The target is a globin domain-containing protein from Oppiella nova.

Target sequence: MSKMSGDELAVLRRTWDIYISDMDTNGSDALIRLLDENPTYRAWFPKIVGKLRDNPEVKRSSEVDFLFISGLINNYIENEKSEARKHLAKWSGCHHTSKVTSEMLGKFRDIILDELKIKLGPEIMNEPTSNTWAKFFQNIMASIYH

Starting minibinder sequence: MSERLRRLLESASPDDLKVYGYIFASAVFNSDSPSISERARELAEDILEALKERFGDEEAEELLRALRRYRRQ

In silico complex, binder last:
């Protein structure tokens, strides 16, 4: 797991805070894109029926995923003095063993990285910032899956 | 409620529920938006209630303590 500098962590927090400020729209956009690009993943979202755009079930599902990412970011930045760190260390040893689940998480990560670039623009999501986000997700995925 | 959250609440082990509860509680600190922080708190409280309902108050006590700590911040 590659260490991240204080400046890198500040960039993560700042860019995520901008992106999640419109979580209902940005979360829905990311999940809709996942399902449009990977139609077989619809089986994992049985309550999402009908049109995806402006669907309350898409909004609800993406909300859970985005708030989970917020928690991971905060834990990674604020880290170690809390009981939460002990539990996250245990959780990082647990595996999601399904190949489909691992593949889907990777595709969702790639979509979020691209959506960050689209929504925040190239001045904010420049090459160093994009590399910082890729590093963060690589570190998180290594903690979850090894 | 998403399908993945529903499955977690209904069938996950107490250790898995605690991990997710701690992660959602951590999300409270990662937002300048009170509404986003409150939505994260609601998810953590859903986890807490599932722990209480399925495994009793003693099993949920560790997460409850963590939620109280985050409230003071």
């Amino acid at each position: 797991m590659s260490k991240m500098s204080g400046d890198e962590l500040a960039v993560l927090r700042r860019t995520w805070d901008i992106y999640i400020s419109d979580m209902d729209t940005n979360g829905s956009d990311a999940l809709i894109r996942l399902l449009d690009e990977n139609p077989t993943y619809r089986a994992w979202f049985p309550k999402i029926v009908g049109k995806l755009r402006d669907n309350p079930e898409v909004k609800r599902s993406s909300e859970v995923d985005f708030l989970f990412i917020s928690g991971l970011i905060n834990n990674y930045i604020e880290n170690e003095k809390s009981e939460a760190r002990k539990h996250l260390a245990k959780w990082s040893g647990c595996h999601h063993t399904s190949k489909v689940t691992s593949e889907m998480l990777g595709k969702f990560r790639d979509i979020i990285l691209d959506e960050l670039k689209i929504k925040l623009g190239p001045e904010i999501m420049n090459e160093p910032t994009s590399n910082t986000w890729a590093k963060f997700f690589q570190n998180i995925m290594a903690s979850i899956y090894h | 409620m998403s399908e993945r959250l529903r499955r977690l609440l209904e069938s996950a082990s107490p250790d898995d529920l605690k991990v997710y509860g701690y992660i959602f509680a951590s999300a409270v600190f990662n937002s300048d938006s009170p509404s986003i922080s409150e939505r994260a708190r609601e998810l953590a409280e859903d986890i807490l209630e599932a722990l209480k309902e399925r495994f009793g108050d003693e099993e949920a006590e560790e997460l409850l303590r963590a939620l109280r700590r985050y409230r003071r911040q």

All structures and binding outcomes here are computed predictions, not measurements.

## Candidate 1: N30Y

Problem: With the starting design as the reference, is predicted binding better after N30Y, or not?

Solution: Better, yes, and this candidate becomes the reference. On binder helix 2, N30 touches only target N74. Y30 also lies against target R13, W16, D17, S70 and I73, and hydrogen-bonds with R13 and D17. A ring with a polar tip plausibly suits this mixed surface.

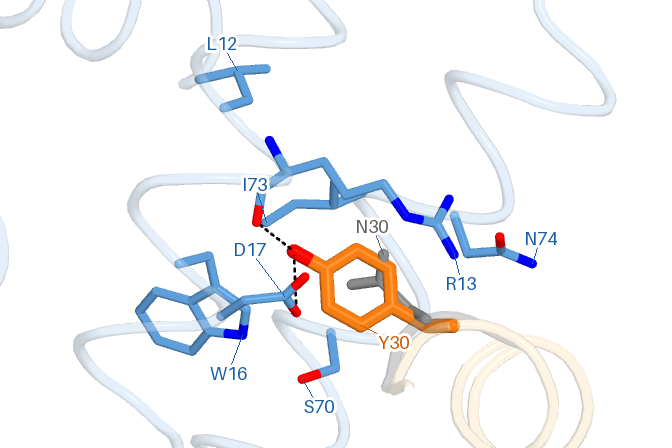
N30Y beside target R13, W16, D17 and N74, with the old side chain gray, the new one orange and target residues blue. In every panel, a dashed line is a polar contact in that particular model; the text goes by what most predictions agree on, which may be fewer bonds.

## Candidate 2: E3Q

Problem: Say plainly whether E3Q helps or harms predicted binding.

Solution: Neither, really, so the reference stays. In binder helix 1, both residues rest against target K47. Q3 adds a backbone hydrogen bond to target E57, but neither this nor the lost charge seems to matter much.

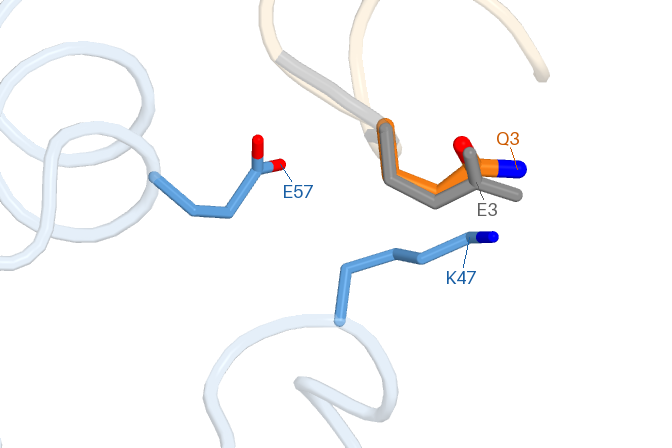
E3Q with target K47 and E57.

## Candidate 3: Y70F

Problem: Does the Y70F candidate outperform the reference in modelled binding?

Solution: No, they perform alike, and Y70 stays. Removing this hydroxyl from binder helix 4 costs a hydrogen bond to target E78 and leaves no lasting contact, suggesting the bond is dispensable.

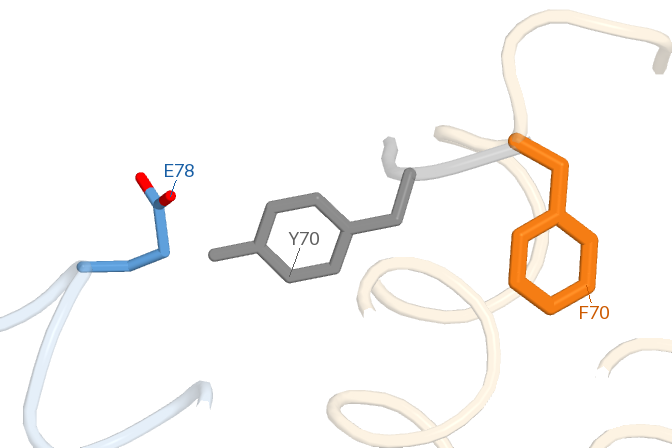
Y70F with target E78.

## Candidate 4: R39V

Problem: Does R39V reduce predicted binding?

Solution: Yes, greatly, and it is dropped. R39, in binder helix 3, lies against target M23 and forms salt bridges with target D24 and E63. Valine has neither the reach nor the charge for those bridges, which may be why this candidate cannot be placed reliably on the target.

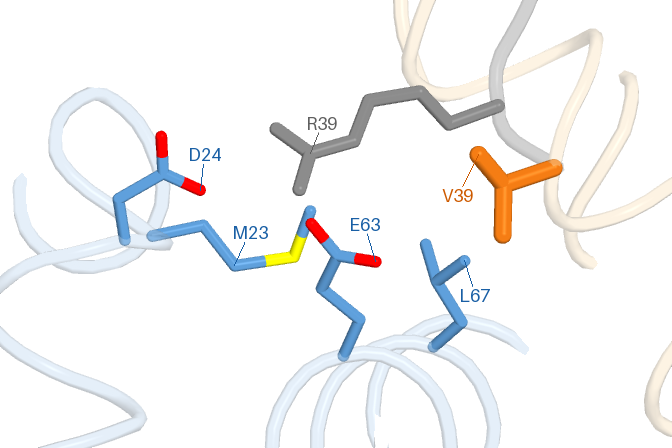
R39V with target M23, D24, E63 and L67.

## Candidate 5: V19I/Y30R

Problem: Does V19I/Y30R give better predicted affinity than the reference has?

Solution: No, poorer affinity, so neither is kept. In binder helix 2, I19 meets target K90 and W91 just as valine does. Binder R30 reaches target E78 but gives up tyrosine's contacts with W16, D17, S70 and I73. That loss is a plausible cause, though the replacements are not tested separately.

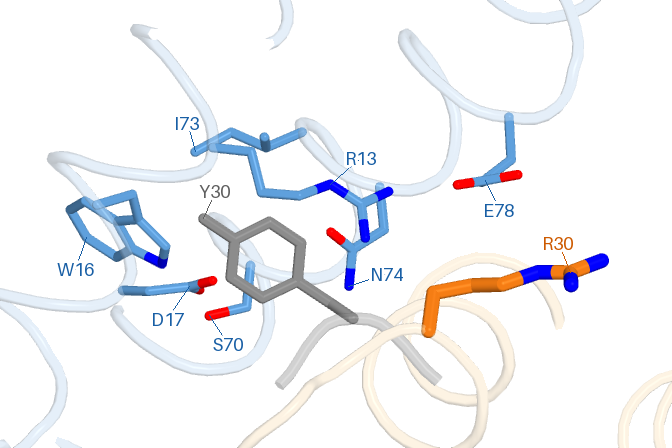
Y30R with target R13, W16, D17, N74 and E78.

## Candidate 6: R39H

Problem: Is R39H expected to make this a better binder?

Solution: No, a far worse one, and R39 stays. Histidine hydrogen-bonds to target E63 and touches L67, but the salt bridges and the contact with target M23 disappear. A shorter, mostly neutral side chain apparently cannot stand in for arginine at this acidic patch.

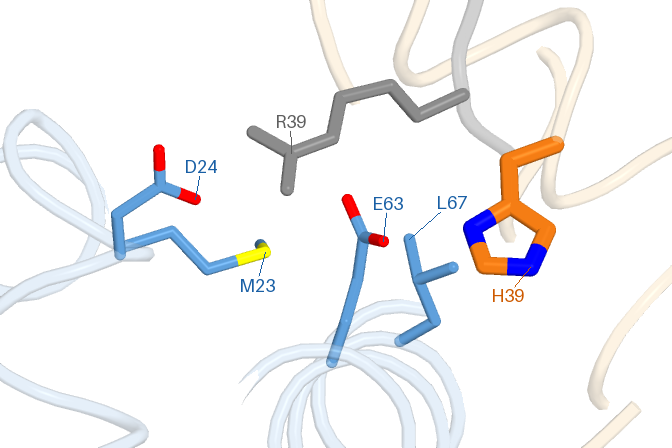
R39H with target M23, D24, E63 and L67.

## Candidate 7: D15E/D16E

Problem: Is computed binding better after D15E/D16E, or not?

Solution: Better, yes, and both enter the reference. Each replacement lengthens an acidic side chain in binder helix 2. Position 15 still only grazes the target, while position 16 trades contact with target C94 and a hydrogen bond to H95 for a hydrogen bond to T97. These contacts do not clearly explain the gain.

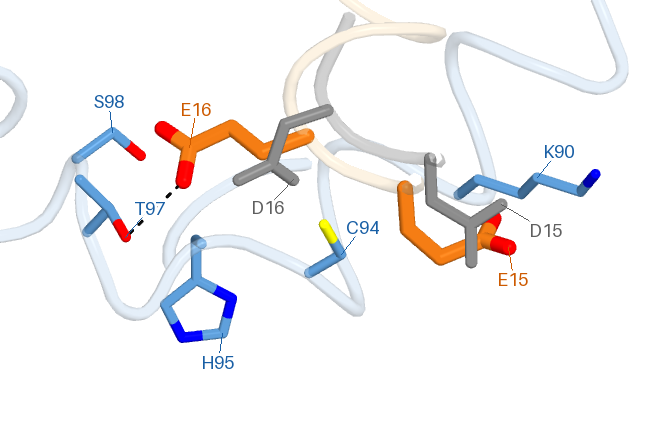
D15E/D16E with target K90, C94, H95 and T97.

## Candidate 8: A27L/E62N

Problem: Put plainly, does A27L/E62N help or harm predicted binding?

Solution: It harms it, and the reference stands. In binder helix 2, A27 touches target S70, and leucine reaches L67 and G71 as well. In binder helix 4, N62 removes a like-charge pairing with target E83 but loses a hydrogen bond to H87. Elsewhere, binder R4 shifts away from target F45. Crowding by leucine or the lost bond could be responsible.

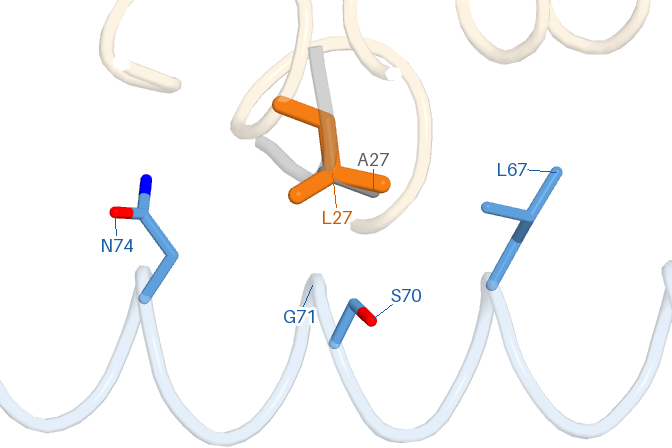
A27L with target L67, S70, G71 and N74.

## Candidate 9: Y30W

Problem: Is the Y30W candidate predicted to outperform the reference at binding?

Solution: No, it underperforms, so Y30 stays. Tryptophan keeps target R13 and N74 and hydrogen-bonds to E78, but loses W16, D17, S70 and I73. The larger ring seems unable to settle where tyrosine sits.

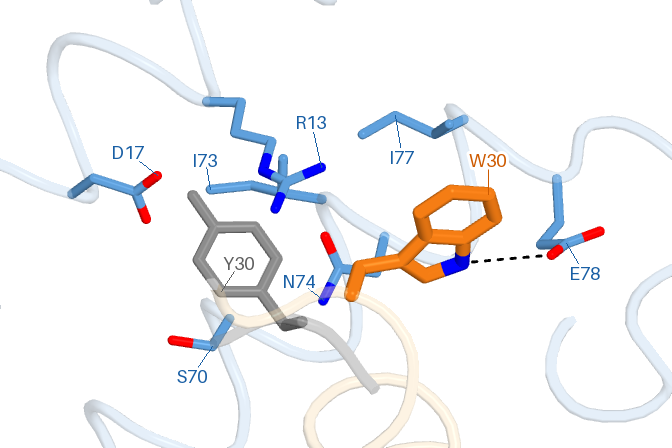
Y30W with target R13, D17, N74 and E78.

## Candidate 10: L43E

Problem: Does L43E reduce modelled binding?

Solution: Yes, sharply, and it is discarded. L43, in binder helix 3, nestles against target V64 and L67, which glutamate only brushes. Nearby, binder A40 also loses target L67. The likely problem is putting a charge against a hydrophobic surface.

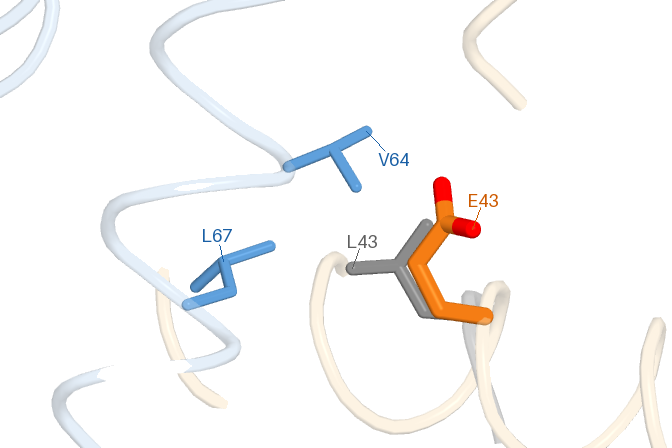
L43E with target V64 and L67.

## Candidate 11: R4Y/Y22L

Problem: Does R4Y/Y22L give better computed affinity than the reference has?

Solution: No, poorer affinity, and neither is carried forward. In binder helix 1, R4 lies against target F45 and forms a salt bridge with D65, whereas Y4 finds no steady partner. In binder helix 2, L22 keeps target H87 but loses A84 and E83, including a hydrogen bond to the E83 backbone. Either loss could contribute.

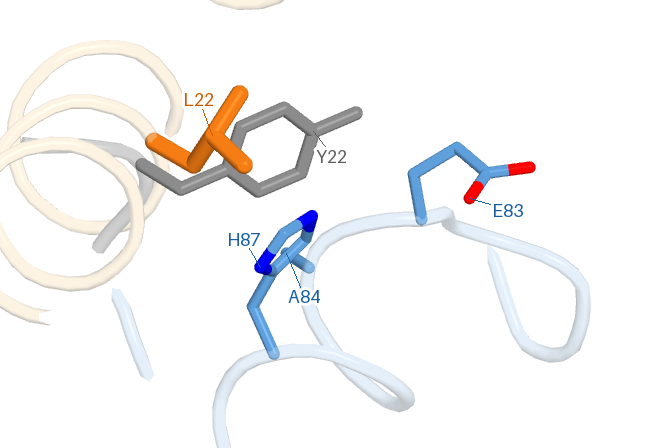
Y22L with target E83, A84 and H87.

## Candidate 12: L5F

Problem: Is L5F predicted to make this a better binder?

Solution: Yes, it is, and F5 joins the reference. In binder helix 1, leucine scarcely reaches target V64, while phenylalanine rests against it. The larger hydrophobic side chain probably closes a gap.

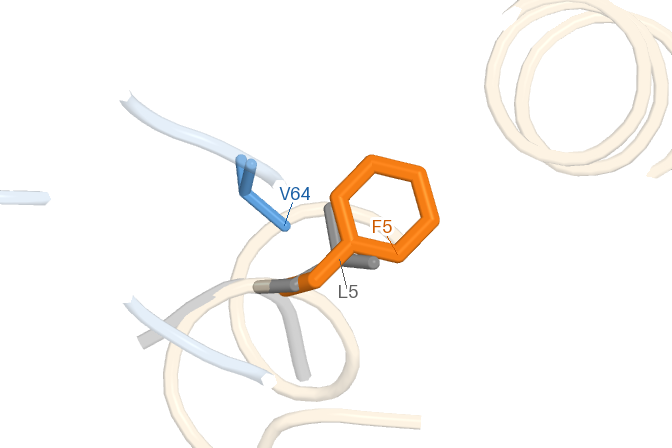
L5F with target V64.

## Candidate 13: R39Q/A40V

Problem: Is predicted binding better after R39Q/A40V, or not?

Solution: Not better. It is far worse, and both are dropped. No reliable bound arrangement emerges, so the new contacts are unknown. Neutral glutamine cannot reproduce the salt bridges to target D24 and E63, which fits the other results at binder position 39. Valine may also crowd the spot where binder A40 meets target L67.

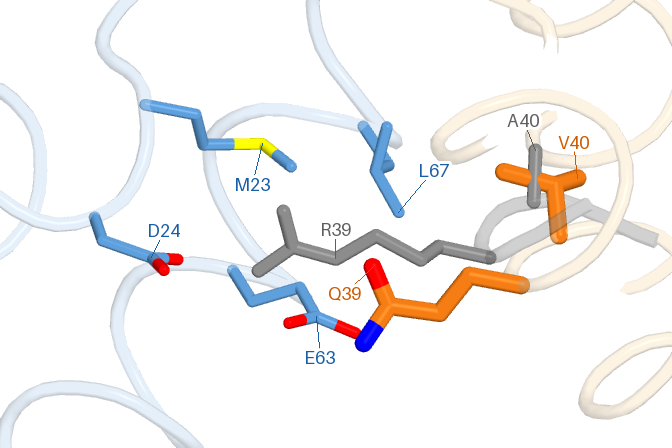
R39Q/A40V laid onto the earlier design's pose, with target M23, D24, E63 and L67.

## Candidate 14: Y22P/E62K

Problem: Say plainly whether Y22P/E62K helps or harms modelled binding.

Solution: It harms it severely, and the reference is unchanged. P22 loses the ring's contacts with target E83, A84 and H87, and binder S26 loses a hydrogen bond to target N75. Binder position 62 has no lasting contact before or after. Proline, which can distort a helix, is the likelier cause, though it is not tested alone.

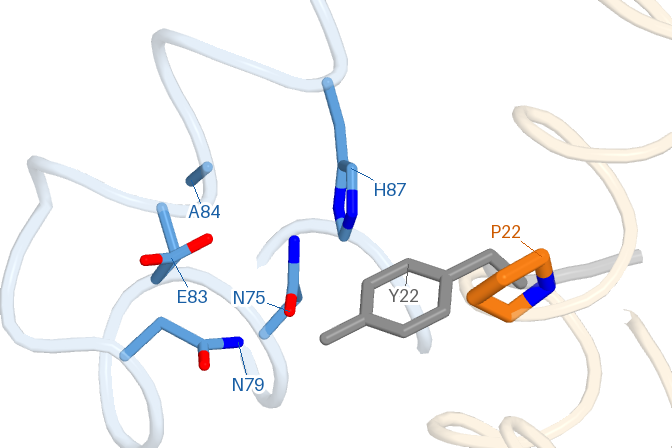
Y22P with target N75, E83, A84 and H87.

## Candidate 15: E16D/Y30N

Problem: Does the E16D/Y30N candidate outperform the reference in predicted binding?

Solution: No, they perform alike, so the reference keeps E16 and Y30. Both replacements restore starting residues. D16 exchanges the hydrogen bond to target T97 for contact with C94, and N30 loses target W16, D17, S70 and I73 while gaining E78. The contacts do not explain the tie, which cautions against calling tyrosine essential.

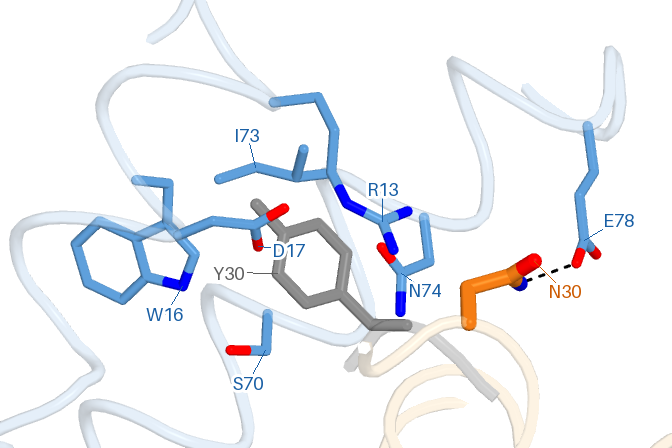
Y30N with target R13, W16, D17, N74 and E78.

## Candidate 16: R4E/F5N

Problem: Does R4E/F5N reduce computed binding?

Solution: Yes, by a wide margin, and neither is kept. Binder E4 loses arginine's contacts with target F45, S61 and D65 and only skims H95 and T101. Binder N5 still touches target V64, but the whole binder shifts. Repulsion from target D65 and a polar group against valine are both plausible causes.

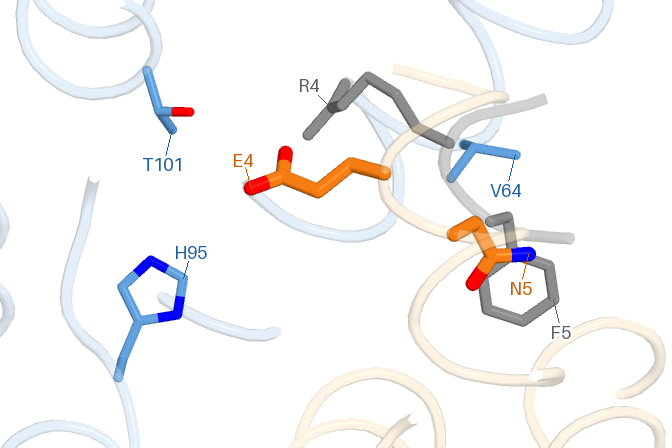
R4E/F5N with target V64, H95 and T101, the old binder laid onto the new pose.

## Candidate 17: E16L/D32R

Problem: Does E16L/D32R give better predicted affinity than the reference has?

Solution: Yes, better affinity, and this becomes the reference. Binder L16 trades the hydrogen bond to target T97 for nonpolar contact with C94. In a binder loop, D32 has no steady partner, while R32 lies against target R13 despite their like charges. Binder Y30 loses some contact with target R13 and I73 but gains E78, and binder I36 gains target M23. Better packing may outweigh the repulsion, but neither replacement can be credited alone.

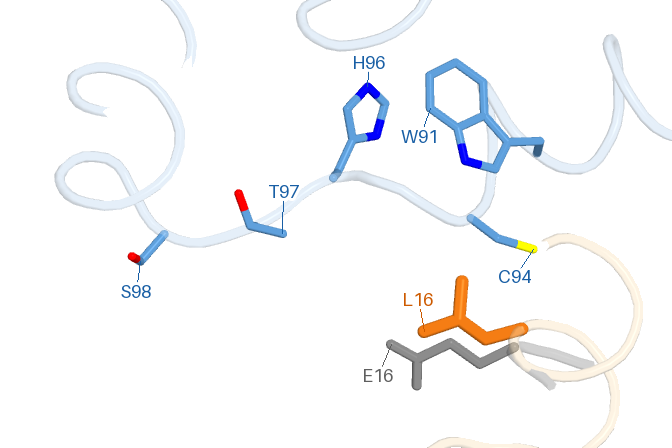
E16L with target W91, C94 and T97.

## Candidate 18: R4Y/F24Y

Problem: Is R4Y/F24Y expected to make this a better binder?

Solution: No, a far worse one, and it is set aside. Binder Y4 hydrogen-bonds to target H95 but gives up F45, S61 and the D65 salt bridge. In binder helix 2, Y24 keeps target L67 and F68 and adds a hydrogen bond to the V64 backbone. The new bonds apparently cannot repay the lost bridge, the cost of burying a hydroxyl, or both.

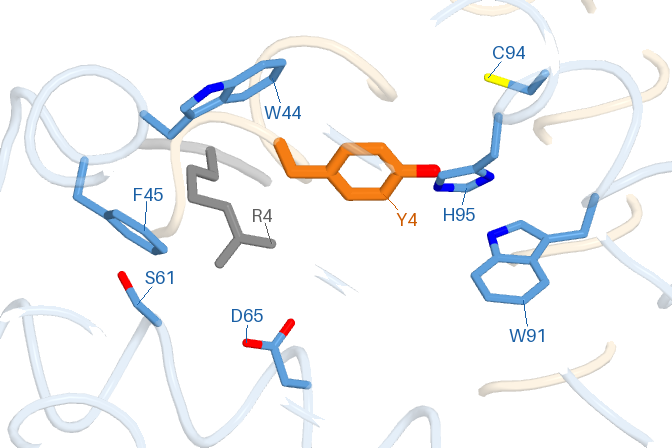
R4Y with target F45, S61, D65 and H95.

## What this target wants

The best design is candidate 17, predicted to bind far better than the start. It carries L5F/D15E/D16L/N30Y/D32R.

Final sequence: MSERFRRLLESASPELLKVYGYIFASAVFYSRSPSISERARELAEDILEALKERFGDEEAEELLRALRRYRRQ

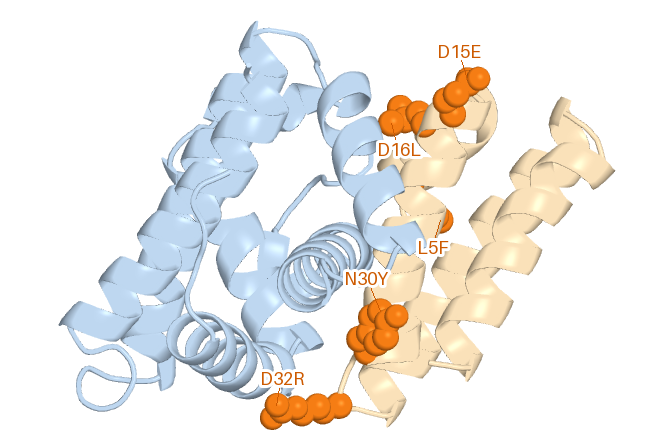
The final complex, with the target pale blue, the binder pale orange and side chains that differ from the start as orange spheres.

The predictions favor a hydrophobic center flanked by salt bridges. Binder F5, Y20, I23, F24 and L43 cover target V64, L67, F68 and L72, and single replacements support phenylalanine at position 5 and a nonpolar residue at 43. Binder R39 pairs with target D24 and E63, and every candidate lacking it fares far worse. Binder R4, facing target D65, and binder Y22, facing target H87, also look worth keeping, although they are only changed alongside other positions.

At binder position 30, the predictions favor tyrosine over tryptophan and, less consistently, over asparagine. Binder L16 and R32 are favored as a pair, while positions 3 and 70 tolerate conservative changes.

The predictions argue against removing the binder's salt-bridging arginines or placing an acid against the hydrophobic center. More tentatively, they disfavor proline in helix 2, extra bulk at binder positions 27 and 40, and trading established packing for a new hydrogen bond.